# Tuning a minibinder against a pyridoxamine 5'-phosphate oxidase family protein

The target is a pyridoxamine 5'-phosphate oxidase family protein from Methanomethylovorans, or possibly one domain of it. Its site spans strands and adjoining loops, mixing phenylalanine and methionine side chains with exposed backbone. Every structure and effect described here is a computational prediction, untested by experiment.

Target sequence: MVKMTKEIMETIAKQNPVPVATSSANGTPNVALVGFLKVMDPETILISDNFFFKTEDNLKHNPKVAFVVHDSYTKKCFQIKGSVKMITDGKVYEEMKHWVDSAMPNMPKKAAVVVHVEEVYNSMPGPHAGEKVL

The starting binder, 79 residues long: SNYSKEEKIALLEMFFIEINERGSIDSDIRDVAEDMVDKVEGVKKSEVEEVVKKVLKENNVEMFEEVLKDLVKVVKDLV

Predicted starting complex, target first:
């Protein structure tokens, strides 16, 4: 696991919805829009599974995600890759429910999808494009 | 409800974004959300489901049945 910088965490906070990539065990890609995604701490991103379908199936069999975040004001852009744990009870699950309920009551909140950040890449055009930042 | 009209619209916009794997919307999401808020204003909770279905049909919004049930719960909280 890696510790995200303030810059990376702030760039994540500017993106809504976030297109999130998953793949099947066979490598078939899927991309879905995620509206409930936030930084939980510098190593961890929290997602609420409300209406996942193909994404949920992929994560059960291949618990990996990738996504790109872009801040259109600063022009910063990062690709983030991580591994997933899907959690349906305990403190993290209760934190997810509180967070989602405070923003929008009565969402299904089927699971907390906890992303452990493993790799971050610079996705801004220029001499550092594609370089691993963490 | 404790929500302003604009807050209700924003909540429904978020809901419609969240269902992207389980539904389809041919119309502008904000326009659908605004139409829903307008049509449910003053509607009894027991009548919300009928109004929601009518708004979805008029706006060419489709979704899985379980998603519709969750939408009705959200809208009941807004009336």
């Amino acid at each position: 696991m890696v510790k995200m910088t303030k810059e990376i965490m702030e760039t994540i906070a500017k993106q809504n919805p976030v297109p999130v990539a998953t793949s099947s065990a066979n490598g078939t890609p899927n991309v879905a829009l995620v509206g409930f995604l936030k930084v939980m701490d510098p190593e961890t991103i929290l997602i609420s599974d409300n209406f996942f379908f193909k994404t949920e199936d992929n994560l059960k069999h291949n618990p990996k995600v990738a996504f790109v975040v872009h801040d259109s004001y600063t022009k910063k852009c990062f690709q983030i890759k991580g591994s997933v744990k899907m959690i349906t009870d305990g403190k993290v699950y209760e934190e997810m429910k509180h967070w989602v309920d405070s923003a929008m009551p009565n969402m299904p909140k089927k699971a907390a999808v906890v992303v452990h950040v493993e790799e971050v890449y610079n996705s801004m055009p220029g001499p550092h494009a594609g370089e691993k930042v963490l | 409800s404790n929500y302003s009209k604009e807050e209700k619209i924003a909540l429904l916009e978020m809901f419609f974004i969240e269902i992207n794997e389980r539904g389809s919307i041919d119309s502008d999401i904000r326009d659908v959300a605004e139409d829903m808020v307008d049509k449910v204003e003053g509607v009894k909770k027991s009548e919300v489901e009928e109004v929601v279905k009518k708004v979805l049909k008029e706006n060419n919004v489709e979704m899985f049945e379980e998603v519709l049930k969750d939408l009705v719960k959200v809208v009941k909280d807004l009336v």

The binder lays its first helix against target G35, F36, F51, M104 and M107. The following loop reaches target N30, A32, L33 and F51 to T55, while the fourth helix meets target F51, M104 and N106. Each round modifies the parent sequence, meaning the best design so far.

## Round 1: L11M

Introduced into the binder, L11M improves predicted affinity. This first-helix position packs against target M104 both before and after, and binder N20 now also touches target A32. The longer, more flexible methionine may settle better against M104, though the contacts alone do not establish that. L11M enters the parent sequence.

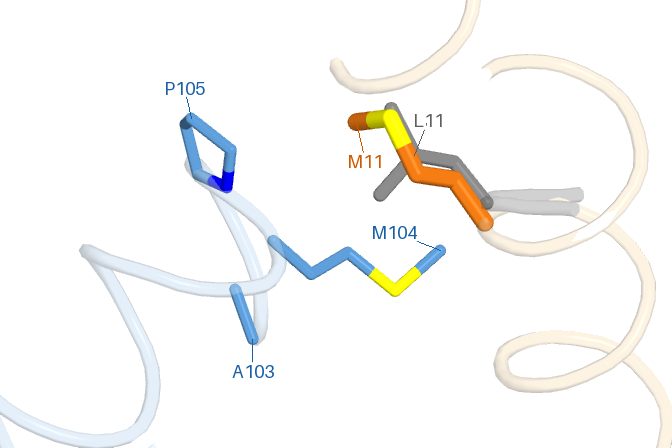
L11M beside target A103, M104 and P105, with the old side chain gray, the new one orange and target residues blue. The close-ups each come from a single predicted structure, whose polar contacts are dashed; a bond that most other predictions lack is treated as absent in the text.

## Round 2: D38E/E41K/F64E

For D38E/E41K/F64E, predicted binding is higher. Binder positions 38, in the second helix, and 41, in a loop, have no lasting target contact in either form. Loop residue F64 only grazes target F53, and glutamate gives that up. Binder R22 also loses its hydrogen bonds to the backbone of target F51 and F52. These losses do not explain a gain, and no substitution can be singled out. All three are carried forward.

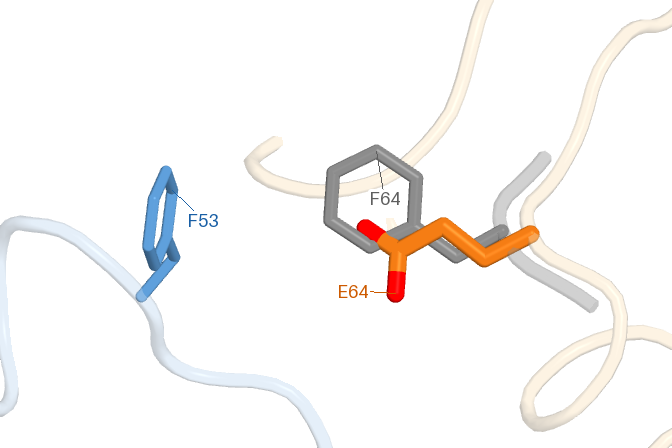
F64E near target F53.

## Round 3: E58K

Applied to this binder, E58K is predicted to be neutral for binding. Neither side chain at this third-helix position engages the target, which probably explains why reversing the charge matters so little. The parent sequence stands.

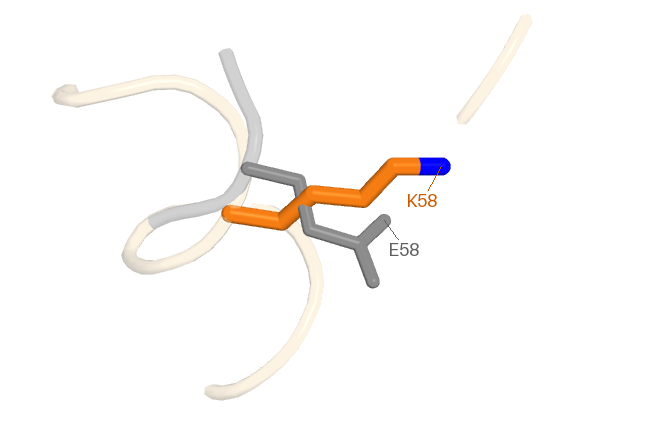
E58K, with no target residue near enough to draw.

## Round 4: E7K/E50S/D77N

Where E7K/E50S/D77N is made, modelled affinity is preserved. Binder positions 7 and 50 stay clear of the target. On the fourth helix, D77 hydrogen-bonds to target N106 in the parent, whereas asparagine only brushes P105 and N106. Binder K73 gains a backbone hydrogen bond to N106, perhaps compensating. None of the three is kept.

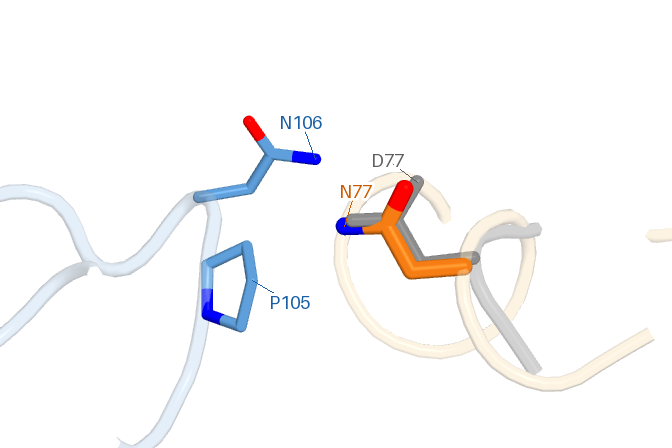
D77N beside target P105 and N106.

## Round 5: M11E/F15H/V74A

With M11E/F15H/V74A introduced, predicted affinity is severely compromised, and no reliable bound arrangement emerges. In the parent, all three binder residues pack around target M104, with F15 also reaching F51 and M107, and V74 reaching N106. Adding a charge, a polar ring and a smaller side chain together plausibly dismantles this hydrophobic cluster. The variant is dropped.

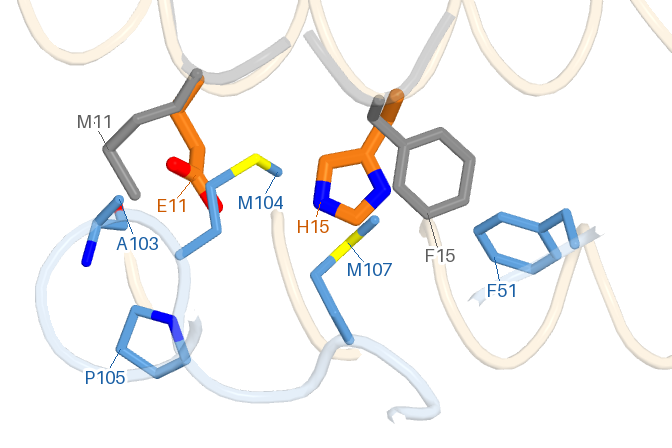
F15H and M11E, overlaid on the parent's pose, near target F51, M104 and M107.

## Round 6: I19Q/N20H/R22F

For I19Q/N20H/R22F, computed binding is far lower, and the binder's placement becomes uncertain. Parent I19 rests on target F51, N20 packs against A32 and L33 and hydrogen-bonds to the L33 backbone, and R22 lies against F51 and F53. Phenylalanine would remove R22's positive charge from near target K110, but any benefit seems outweighed, perhaps by a more polar position 19 or the stiff rings in the loop. The parent is retained.

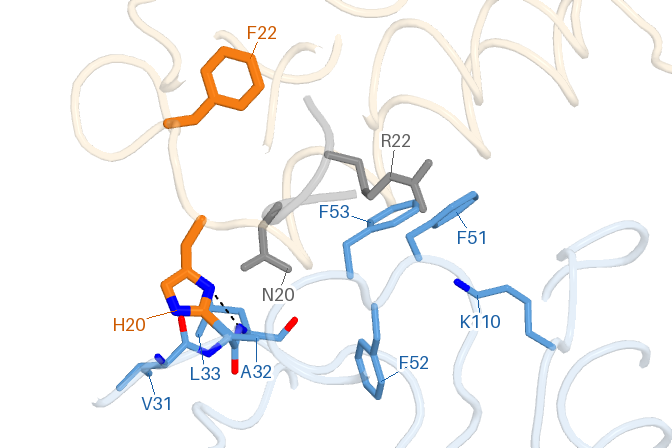
N20H and R22F near target A32, L33, F51, F53 and K110.

## Round 7: E18A/R22V/D77R

Applied to the parent, E18A/R22V/D77R is predicted to be highly detrimental, leaving no dependable pose. Binder E18 normally hydrogen-bonds to target N50 and to the backbone of G35 and F36, which alanine's side chain cannot do. Valine has less reach toward target F51 and F53 than R22, and arginine replaces the aspartate that bonds to target N106. Any of these could contribute, and none is kept.

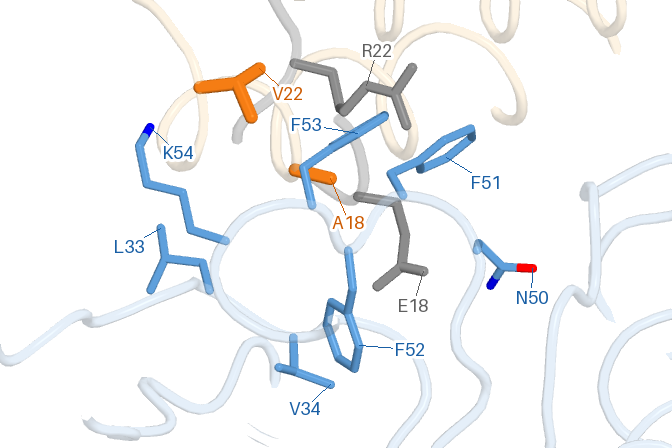
E18A and R22V near target N50, F51, F52 and F53.

## Round 8: E7K/E18Q/D77T

Where E7K/E18Q/D77T is made, predicted affinity falls steeply. Binder Q18 still packs against target F36, F51 and M107, but the hydrogen bonds to G35, F36 and N50 disappear. A carboxylate accepts hydrogen bonds at both oxygens, and glutamine turns one of these into a donor, which would suit backbone NH groups poorly.

Binder K7 skims target A103, T77 loses the bond to target N106, and R22 leaves target F53. Since round 4 tolerates E7K and a different replacement of D77, E18Q is the likeliest cause, although it is not isolated. The parent stays.

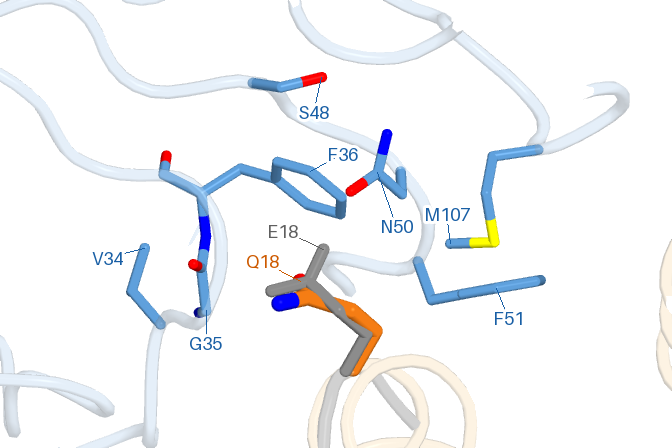
E18Q among target G35, F36, N50, F51 and M107.

## Round 9: F15Y/I17V/R22L

Introducing F15Y/I17V/R22L badly compromises modelled affinity, and the complex cannot be placed with confidence. Tyrosine adds a hydroxyl where binder F15 sits among target F51, M104 and M107. Valine trims the side chain resting on target P17, and leucine replaces the arginine lying against target F51 and F53. Burying the hydroxyl may be costly, but the effects cannot be separated. The variant is set aside.

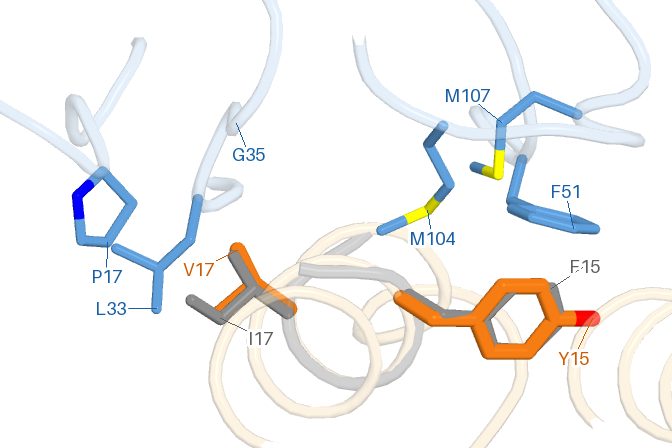
F15Y and I17V near target P17, F51, M104 and M107.

## Round 10: I17V/E18V/R22L

For I17V/E18V/R22L, expected binding is much lower, again without a trustworthy pose. Valine at binder position 18 cannot make the side-chain hydrogen bonds to target G35, F36 and N50. However, I17V and R22L are shared with round 9, so weaker packing on target P17, F51 or F53 could account for both results. Nothing is carried forward.

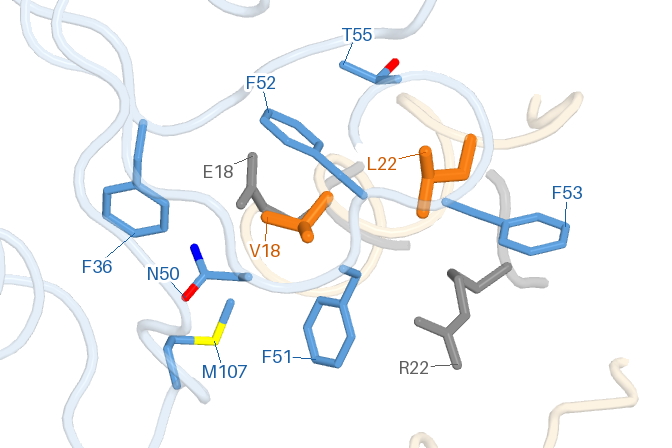
E18V and R22L, overlaid on the parent's pose, near target F36, N50, F51 and F53.

## Round 11: E21M/D70Y/V74Y

Applied to this binder, E21M/D70Y/V74Y is predicted to be very damaging, with no well-defined complex. Loop residue E21 hydrogen-bonds to target N30 and T55 and to the backbone of F53, K54 and T55, a network methionine cannot reproduce. The tyrosines may also crowd the fourth helix, where D70 meets target F51 and P108, and V74 meets M104 and N106. The parent is unchanged.

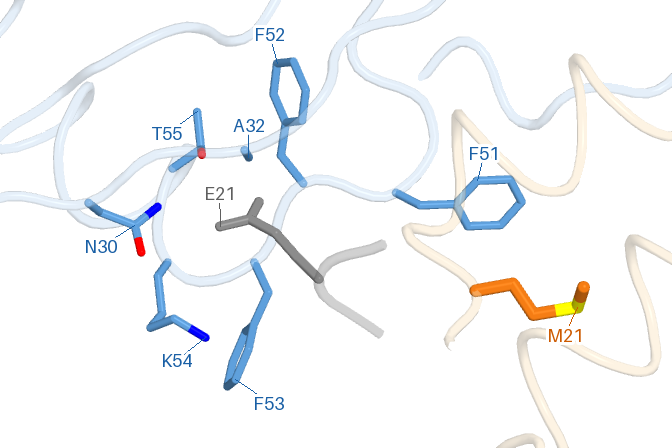
E21M, overlaid on the parent's pose, near target N30, F53, K54 and T55.

## Round 12: E50S

Where E50S is made alone, computed affinity holds. This third-helix position makes no persistent target contact as glutamate or serine, consistent with round 4. The substitution is not adopted.

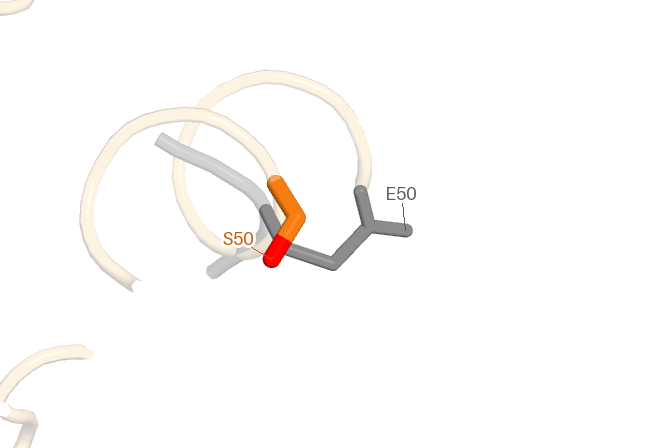
E50S, with no target residue within drawing range.

## Round 13: E7K/E13K/E58K

Introduced together, E7K/E13K/E58K improves predicted affinity. Binder K7 just reaches target A103, positions 13 and 58 remain out of contact, and E18 loses its packing on target F51. The contacts offer little explanation. Three charge reversals could alter long-range electrostatics or the binder's own helices. E13K is the only newcomer, but it is never tested alone and may depend on the others. All three join the parent sequence.

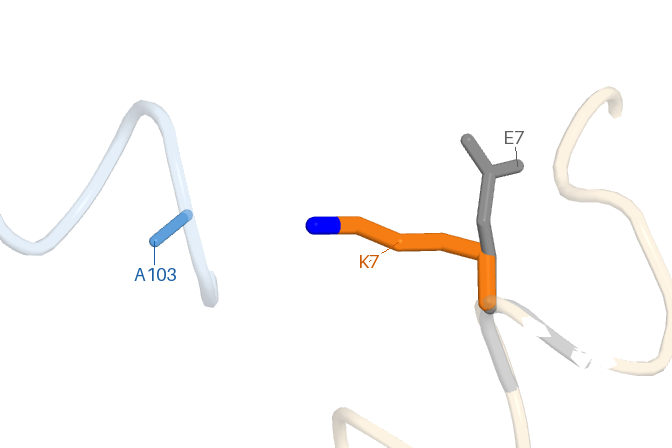
E7K near target A103.

## Round 14: E21D/V74D/D77Y

For E21D/V74D/D77Y, predicted binding is far lower. Binder D21 retains the hydrogen bonds to target N30 and F53 to T55, and R22 regains one to the F51 backbone, so the loop shows no obvious defect. On the fourth helix, D74 presses a charge against target M104 and N106, while Y77 exchanges the N106 hydrogen bond for packing on P105. Stripping water from a carboxylate beside methionine is a plausible penalty, though unproven. The variant is discarded.

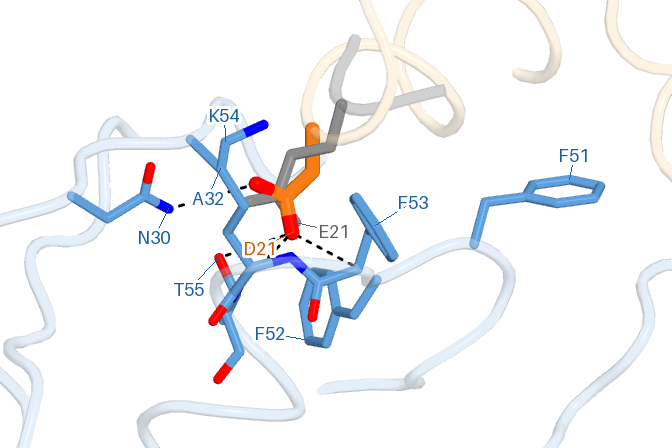
E21D among target N30, A32, F53, K54 and T55.

## Round 15: Y3L/N20Q/K41E

Applied to the parent, Y3L/N20Q/K41E is predicted to be detrimental. Binder L3 loses tyrosine's glancing contact with target P105, and K41E undoes a round 2 substitution away from the interface. Q20 keeps asparagine's contacts with target A32 and L33, but neighboring E21 loses its bond to the target K54 backbone. The longer side chain may nudge the loop, although the other substitutions could also matter. The parent stands.

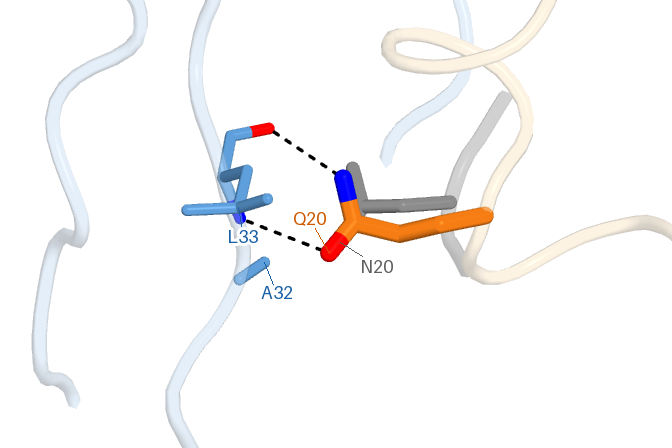
N20Q beside target A32 and L33.

## Round 16: A10K

Where A10K is made, modelled affinity is preserved. Although it neighbors M11 on the binder's first helix, position 10 has no sustained target contact with either side chain. The lysine is not retained.

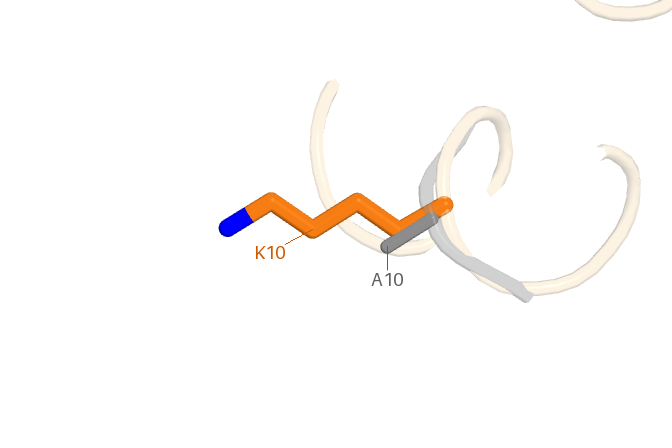
A10K, with no target residue close enough to show.

## Round 17: D28S/V37A/K69Q

With D28S/V37A/K69Q introduced, predicted affinity is conserved. These binder positions, in a loop, the second helix and the fourth helix respectively, stay off the target before and after. The parent sequence remains.

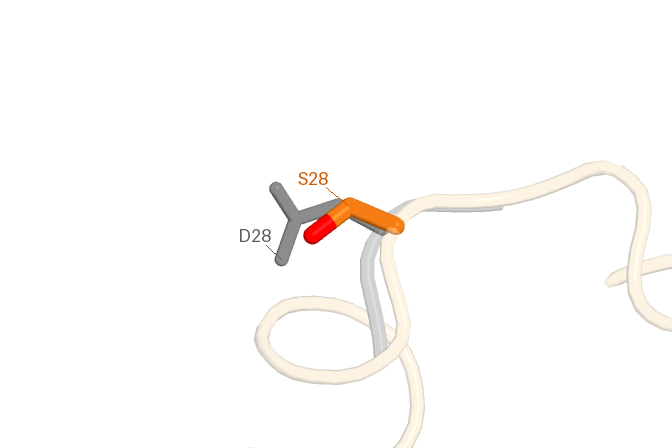
D28S, with no target residue nearby to draw.

## The resulting design

The best design comes from round 13 and carries E7K/L11M/E13K/D38E/E41K/E58K/F64E. Its interface is modelled with confidence, and its predicted binding is far better than that of the starting binder.

Final sequence: SNYSKEKKIAMLKMFFIEINERGSIDSDIRDVAEDMVEKVKGVKKSEVEEVVKKVLKKNNVEMEEEVLKDLVKVVKDLV

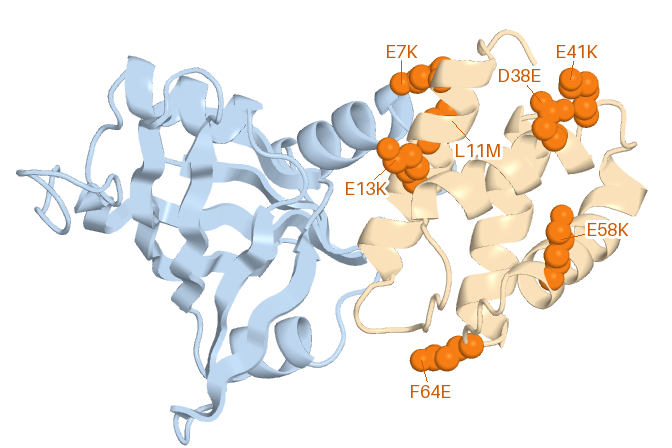
The final complex, with the target pale blue, the binder pale orange and side chains that differ from the start shown as orange spheres.

## What this target wants

The predictions favor a hydrophobic face on the first helix: binder M11, M14, F15, I17 and I19 covering target P17, F36, F51, M104 and M107. Methionine is preferred to leucine at position 11, the only gain traced to a single substitution. The fourth helix adds V67 against target F51 and a compact, nonpolar V74 against N106.

They also favor carboxylates facing the target's exposed backbone, with binder E18 at G35, F36 and N50, and E21 at N30 and F53 to T55. Binder N20 at target L33 and the long R22 against target F51 and F53 are best retained. Every variant altering these four positions is predicted to bind worse, though each carries other substitutions too.

The changes to avoid, on this computed evidence, are removing those carboxylates, adding polar groups around target M104, and putting charge or bulk at binder position 74. Peripheral positions such as 10, 28, 50 and 58 leave more freedom, and combined changes largely outside the interface can raise predicted affinity even when no new contact explains it.